Interviewer: What is the target?

Designer: A bacterial B3/B4 tRNA-binding domain-containing protein, paired with an 84-residue minibinder. All structures and binding effects here are computed, not measured.

Interviewer: The target sequence is: MDFSIEAGIFDYFPGMRLVVAAAEGMSVPTDSEPVAAFLREGWRNAAAASRAYGNPQSHPFIKPWGERMKGAGAPRKDFPSSIEALTRRAGKSESPFSIHPFVDFYNAVSLSYLVPAGGFDIDALREGLALRLSRQGDSFTALDGEAGVDIPPGEVSYADGGMIVTRHFVWKQSRHAIITPESRNIFFVSEILGELPQDTAQNVLDALTEGLRRFFSAEVRGDILDAGHRSMRIR

The starting binder is: SGIEFLERLGEQEDAKDMLKGLKKEYLKNPNLTFEEILKVMVKVAEKYDINASGAIIAAKMLYATQKSPDEKEREAFKKFVLDN

Folding the sequences together gives this model.
């Protein structure tokens, strides 16, 4: 089963790179403090970066999301990027929101590099995972809503076959393939806009792979995908 | 453990709103379903810009603590929800 990016996505996000990591055999650490410390450091980093620019949406790493998402039919006012939302919270609160090491880890990566990051439970995927535009007949199951609701075509989405996993890029995530405390095999993604420094994708890849191995004892296969290299095997 | 999870959750900025939502539902029916807990957590997550995985993980762990075979965890859940 594969992860792929539909070529047309790069018409909306020219120069975008996706940092991807397939992690297998994830174990929850007996001591969560190393991950908690990493999250606190990322939290402080994002808070400081937001203050330096007055607000999160003015930061050079975050600001391009507004224009790119608007061009994809998702204006910022209604569909803020995950990194904008997370950074805004970091600026308002001294304490990180911390639930579970798996989530805390990719939020720490996100905040440390000011890029979106997230993941999907590999064992819940049925056909594979694609970053593509939504199509007629695609369906979405919200966290707390009805299963299998039809959605409009033309949204930038992660999809497992006809099952939409995220709407308007990463604005809302489905209950389908969501990470749980029982997850052991997780596919991580981070979206690096083309406006960002050239070394950002490699730095994020290094942070993901090193952290997954160190904190969770995982076997990790990492890659950087782009317009010329659009797919990777998940398993 | 469920008790350690409740302690972490209680330290969060949003704990007051979460406790109020859970208490309101618990007083109606002291055997909360996963979906009732999840509805509270999604609403809190939207207010505090918490990502979807955080909301569902919190709901799963709260539900598991309520249903724990360990009486200490069940009592800790009851106290957590009822004590504001």
């Amino acid at each position: 089963m594969d992860f792929s990016i539909e070529a047309g996505i790069f018409d909306y996000f020219p120069g975008m790179r996706l940092v991807v990591a397939a992690a297998e055999g994830m174990s929850v650490p007996t001591d969560s403090e190393p991950v908690a410390a990493f999250l606190r450091e990322g939290w402080r980093n994002a808070a400081a970066a937001s203050r330096a620019y007055g607000n999160p949406q003015s930061h050079p790493f975050i600001k391009p999301w507004g224009e790119r998402m608007k061009g994809a039919g998702a204006p910022r006012k209604d569909f803020p990027s995950s990194i904008e939302a997370l950074t805004r919270r970091a600026g308002k609160s001294e304490s990180p929101f911390s639930i579970h090491p798996f989530v805390d880890f990719y939020n720490a990566v996100s905040l440390s590099y000011l890029v979106p990051a997230g993941g999907f439970d590999i064992d819940a995927l049925r056909e594979g995972l694609a970053l593509r535009l939504s199509r007629q007949g695609d369906s979405f199951t919200a966290l707390d809503g009805e299963a299998g609701v039809d959605i409009p075509p033309g949204e930038v989405s992660y999809a497992d076959g006809g099952m939409i996993v995220t709407r308007h890029f990463v604005w809302k995530q489905s209950r389908h393939a969501i990470i749980t405390p029982e997850s052991r095999n997780i596919f991580f993604v981070s979206e690096i806009l083309g406006e960002l420094p050239q070394d950002t994708a490699q730095n994020v890849l290094d942070a993901l792979t090193e952290g997954l191995r160190r904190f969770f004892s995982a076997e990790v296969r990492g890659d950087i995908l782009d317009a010329g290299h659009r797919s990777m095997r998940i398993r | 453990s469920g008790i350690e999870f409740l302690e972490r959750l209680g330290e969060q900025e949003d704990a007051k709103d979460m406790l109020k939502g859970l208490k309101k539902e618990y007083l109606k029916n002291p055997n909360l379903t996963f979906e009732e807990i999840l509805k509270v957590m999604v609403k809190v997550a939207e207010k505090y810009d918490i990502n979807a995985s955080g909301a569902i993980i919190a709901a799963k762990m709260l539900y598991a603590t309520q249903k724990s075979p360990d009486e200490k965890e069940r009592e800790a859940f009851k106290k957590f929800v009822l004590d504001n």

Where do they meet?

Designer: Mostly on target loops. One stretch presents hydrophobic F97 and I99 near the helical R89, another carries L143 and D144, and a third runs from K172 to P181. A target helix adds Y106 and N107.

Interviewer: Does A52R in the binder favour or disfavour binding?

Designer: It is predicted to disfavour it. In helix 4, A52 rests against target L143 and Q173. Arginine keeps only L143, and neighbouring N51 switches its hydrogen bond from target N107 to Y106. The long side chain may crowd this spot.

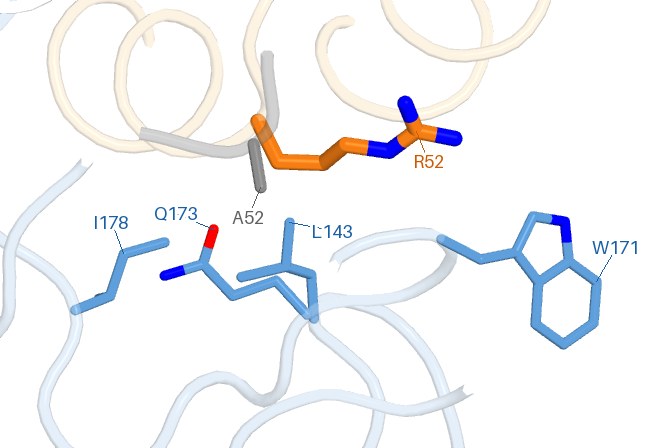
A52R near target L143 and Q173, with the old side chain gray, the new one orange and target residues blue. These views use one predicted model apiece and draw its polar contacts as dashes; only those that persist from model to model count as bonds in the text.

Interviewer: Is the Q12F+I50M mutant a weaker or stronger partner?

Designer: Apparently neither, as modelled. Both loop positions still touch target F97, but position 12 loses its hydrogen bond to the target's S98 backbone, and position 50 leaves target R89. The starting design stays.

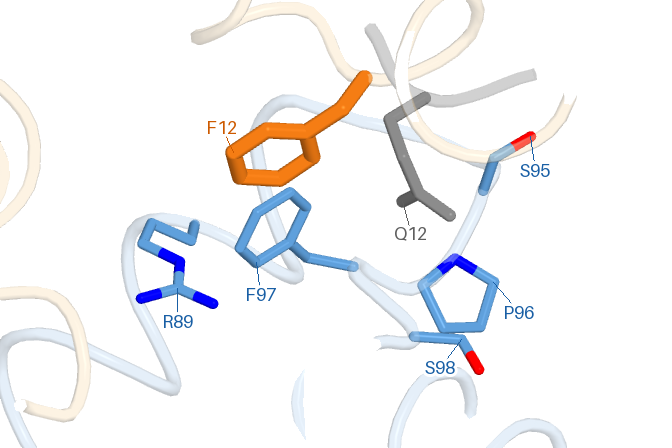
Q12F beside target F97 and S98.

Interviewer: Would Q12M+K60N bind more weakly or more strongly?

Designer: More weakly, the prediction says. Methionine also keeps target F97 without bonding to S98, while position 60 in helix 4 moves from target T180 to P181. Binder Y48 loses its backbone hydrogen bond to target R89. Neither change can be blamed alone.

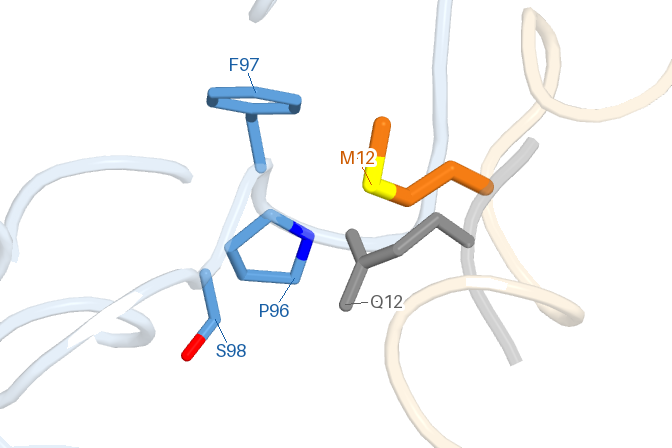
Q12M beside target P96, F97 and S98.

Interviewer: Is F5V an upgrade?

Designer: No, a predicted downgrade. F5 in helix 1 only grazes target I99, and valine makes no lasting contact. So faint a contact hardly explains the result; the ring may also support the binder's fold.

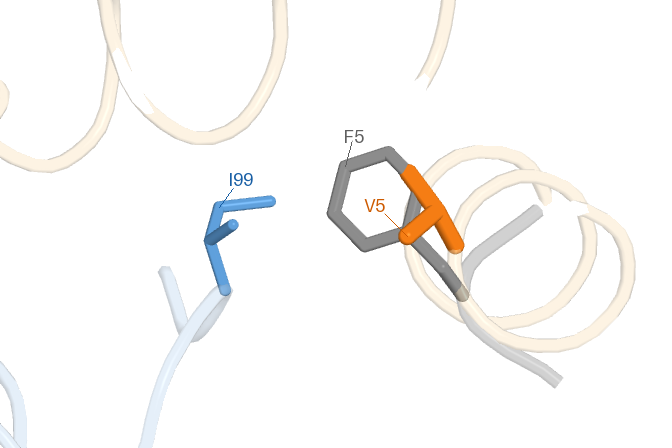
F5V near target I99.

Interviewer: Does R8H help or hinder binding?

Designer: It is predicted to help, and is carried forward. In helix 1, arginine hydrogen-bonds to the backbone of target I99. Histidine instead lies against target S98, bonding to both its backbone and side chain. The compact polar ring seems better matched to this loop.

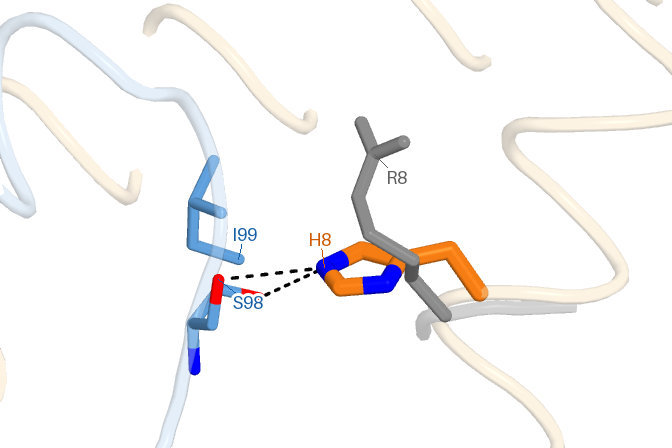
R8H beside target S98 and I99.

Interviewer: Does adding V42E make a weaker or stronger partner?

Designer: Weaker, it appears from the model. V42 in helix 3 touches target L143 and D144. Glutamate keeps only L143, and the salt bridge from binder E46 to target K172 disappears. A negative charge beside D144 is probably repelled.

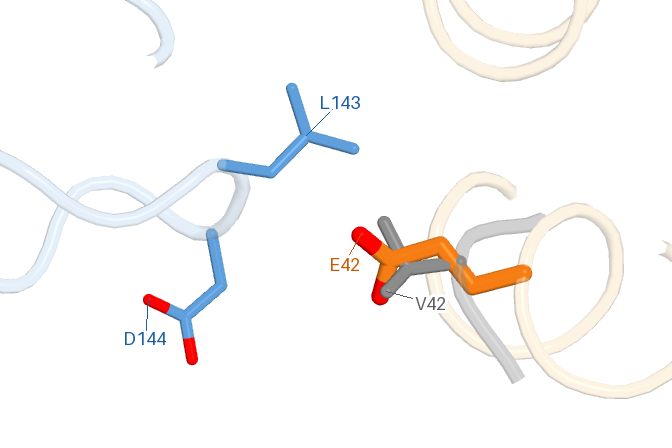
V42E beside target L143 and D144.

Interviewer: Would D14F bind more weakly than the best design so far, or more strongly?

Designer: Far more strongly, by prediction, so it joins R8H. D14 in helix 2 forms a salt bridge with target R89 and touches F97. Phenylalanine gives up the bridge but contacts both F97 and I99, while R89 gains a hydrogen bond to the binder's K47 backbone. Covering that hydrophobic patch plausibly outweighs the charge pair.

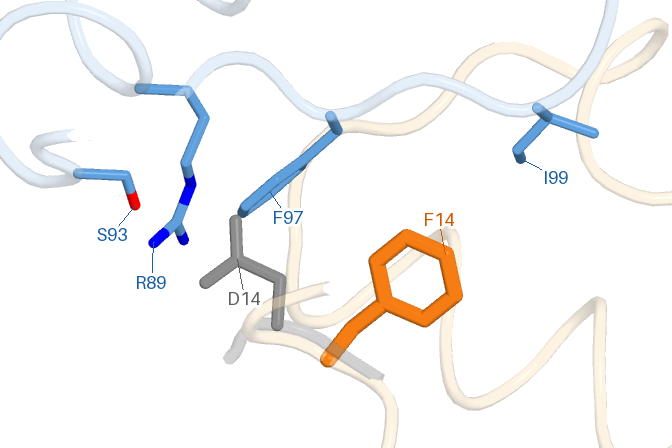
D14F among target R89, F97 and I99.

Interviewer: Is S53A an upgrade on that?

Designer: No, a sideways move in the prediction. S53 in helix 4 only brushes several target residues, including Y106 and I179, and alanine settles against I178. The hydroxyl seems to contribute little.

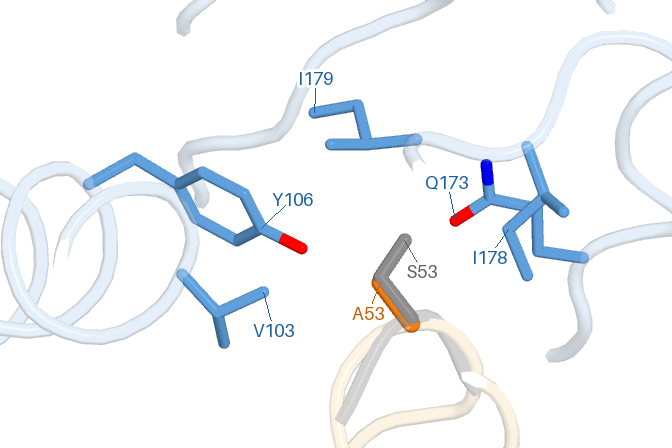
S53A near target Y106, I178 and I179.

Interviewer: Does S53N favour or disfavour binding?

Designer: It is predicted to do neither, so serine stays. Asparagine turns those faint contacts into hydrogen bonds with target Y106 and the backbones of G119 and I179. They may only repay the cost of stripping water from the amide.

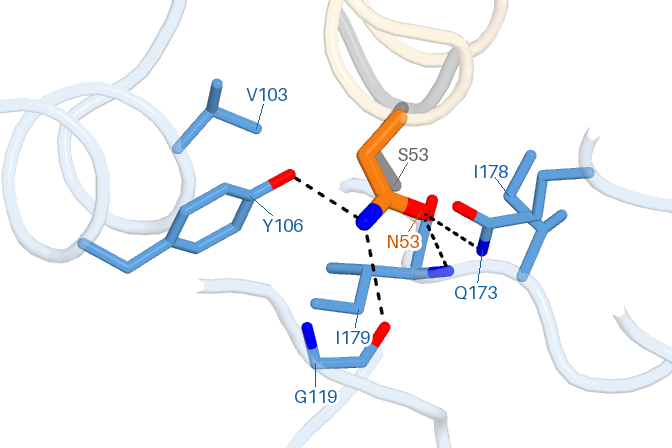
S53N among target Y106, G119 and I179.

Interviewer: Is the A52W mutant a weaker or stronger partner?

Designer: Weaker, as computed. Tryptophan keeps target L143 and Q173 and adds a hydrogen bond to the V170 backbone, but binder V42 loses target D144, and binder D49 no longer rests against target R89. As with arginine, bulk here seems to disturb contacts elsewhere.

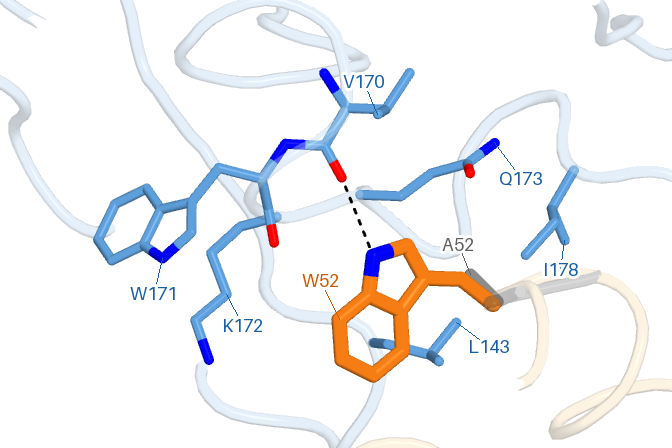
A52W among target L143, V170 and Q173.

Interviewer: Would I57Q weaken or strengthen binding?

Designer: It is expected to weaken it greatly. I57 in helix 4 nestles against target H100, I179, T180 and P181. Glutamine keeps most of these, trading I179 for V103. The likely cost is burying a polar amide where a hydrocarbon fits.

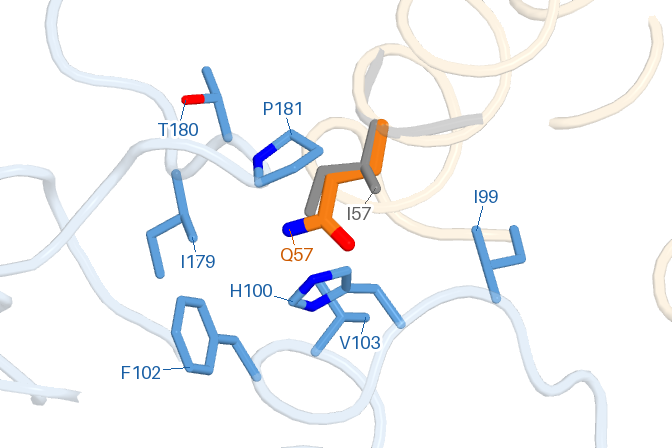
I57Q among target H100, V103, I179 and P181.

Interviewer: Is S53D+I56N an upgrade over the best design so far?

Designer: Yes, a predicted upgrade, and both changes are kept. Unlike serine, D53 hydrogen-bonds to target Y106 and the I179 backbone. One helical turn along, N56 preserves isoleucine's contacts with target L143 and I178 and also bonds to the I179 backbone. The pair may satisfy that backbone's polar groups, but no mutant separates their contributions.

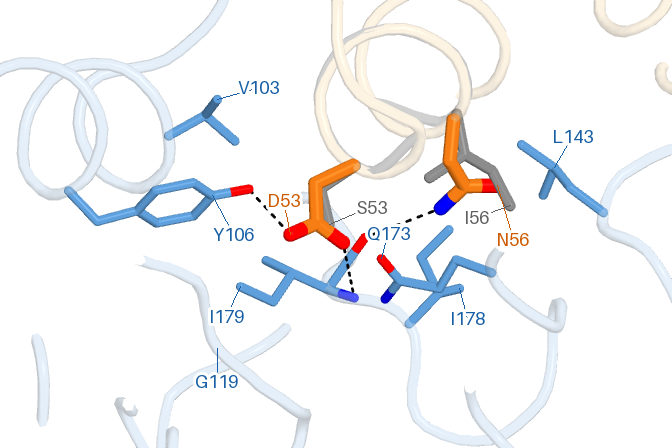
S53D+I56N near target Y106, L143, I178 and I179.

Interviewer: Does I57M then favour or disfavour binding?

Designer: Neither, in the model, so isoleucine stays. Methionine keeps target H100 and I179 through P181, exchanging I99 for F102 and V103, while binder E46 loses its salt bridge. Set beside glutamine, this suggests that hydrophobicity matters more here than exact shape.

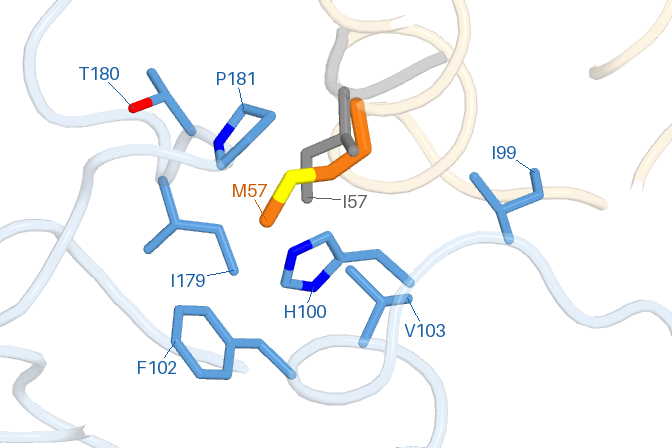
I57M among target H100, F102, V103 and I179.

Interviewer: Is the I50F mutant a weaker or stronger partner?

Designer: Much weaker, the prediction indicates. Loop residue I50 touches target F97. Phenylalanine reaches R89 too, but the binder shifts on the target, and its H8 loses every contact with target S98. Methionine is tolerated here alongside Q12F, so the rigid ring may be what fails to fit.

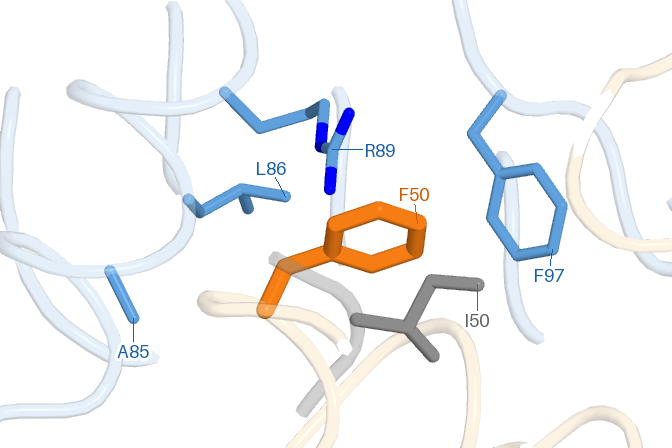
I50F near target R89 and F97, with the old binder laid onto the new pose.

Interviewer: Would V42S bind more weakly or more strongly?

Designer: Probably neither; it is modelled as roughly equal, and valine stays. Serine keeps target D144 and lets go of L143. That supports the idea that glutamate's trouble is its charge or length, rather than the missing valine.

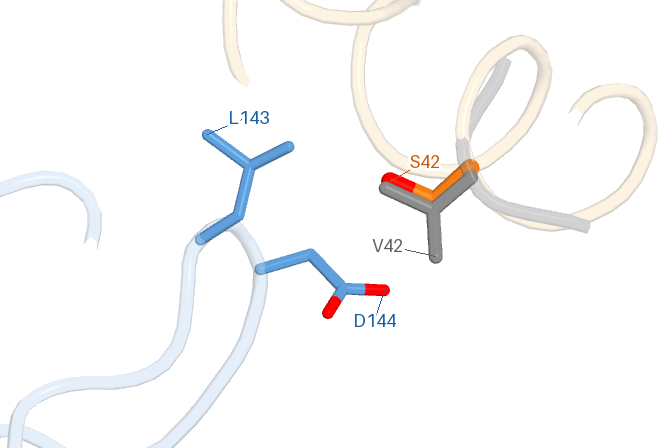
V42S beside target L143 and D144.

Interviewer: Which design is best overall?

Designer: R8H+D14F+S53D+I56N, predicted to bind far better than the start, with a confidently modelled interface. Its sequence is: SGIEFLEHLGEQEFAKDMLKGLKKEYLKNPNLTFEEILKVMVKVAEKYDINADGANIAAKMLYATQKSPDEKEREAFKKFVLDN

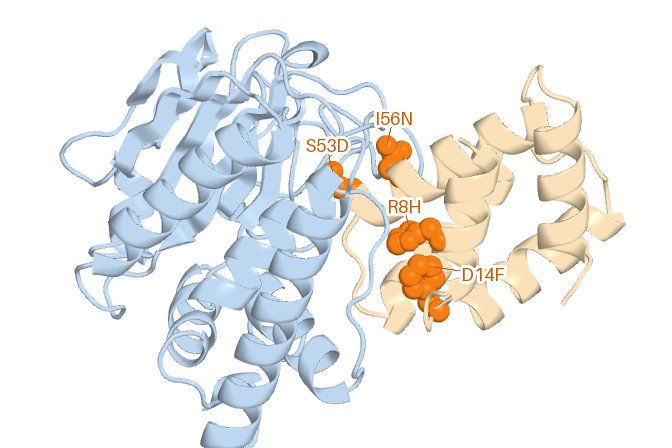
The final complex, with the target pale blue, the binder pale orange and the side chains of R8H+D14F+S53D+I56N as orange spheres.

Interviewer: What does this target want from a binder?

Designer: The predictions favour hydrophobic anchors: phenylalanine at binder position 14 over target F97 and I99, and isoleucine or methionine at 57 against target H100 and I179 through P181. Around these they favour compact hydrogen-bonding groups, with H8 facing target S98 and the D53 and N56 pair facing the target's I179 backbone. They also favour keeping binder F5, and a small residue at 52.

They disfavour glutamate at 42, phenylalanine at 50 and glutamine at 57. Extra hydrogen bonds alone do not guarantee a predicted gain; the side chain also has to suit the space and polarity around it.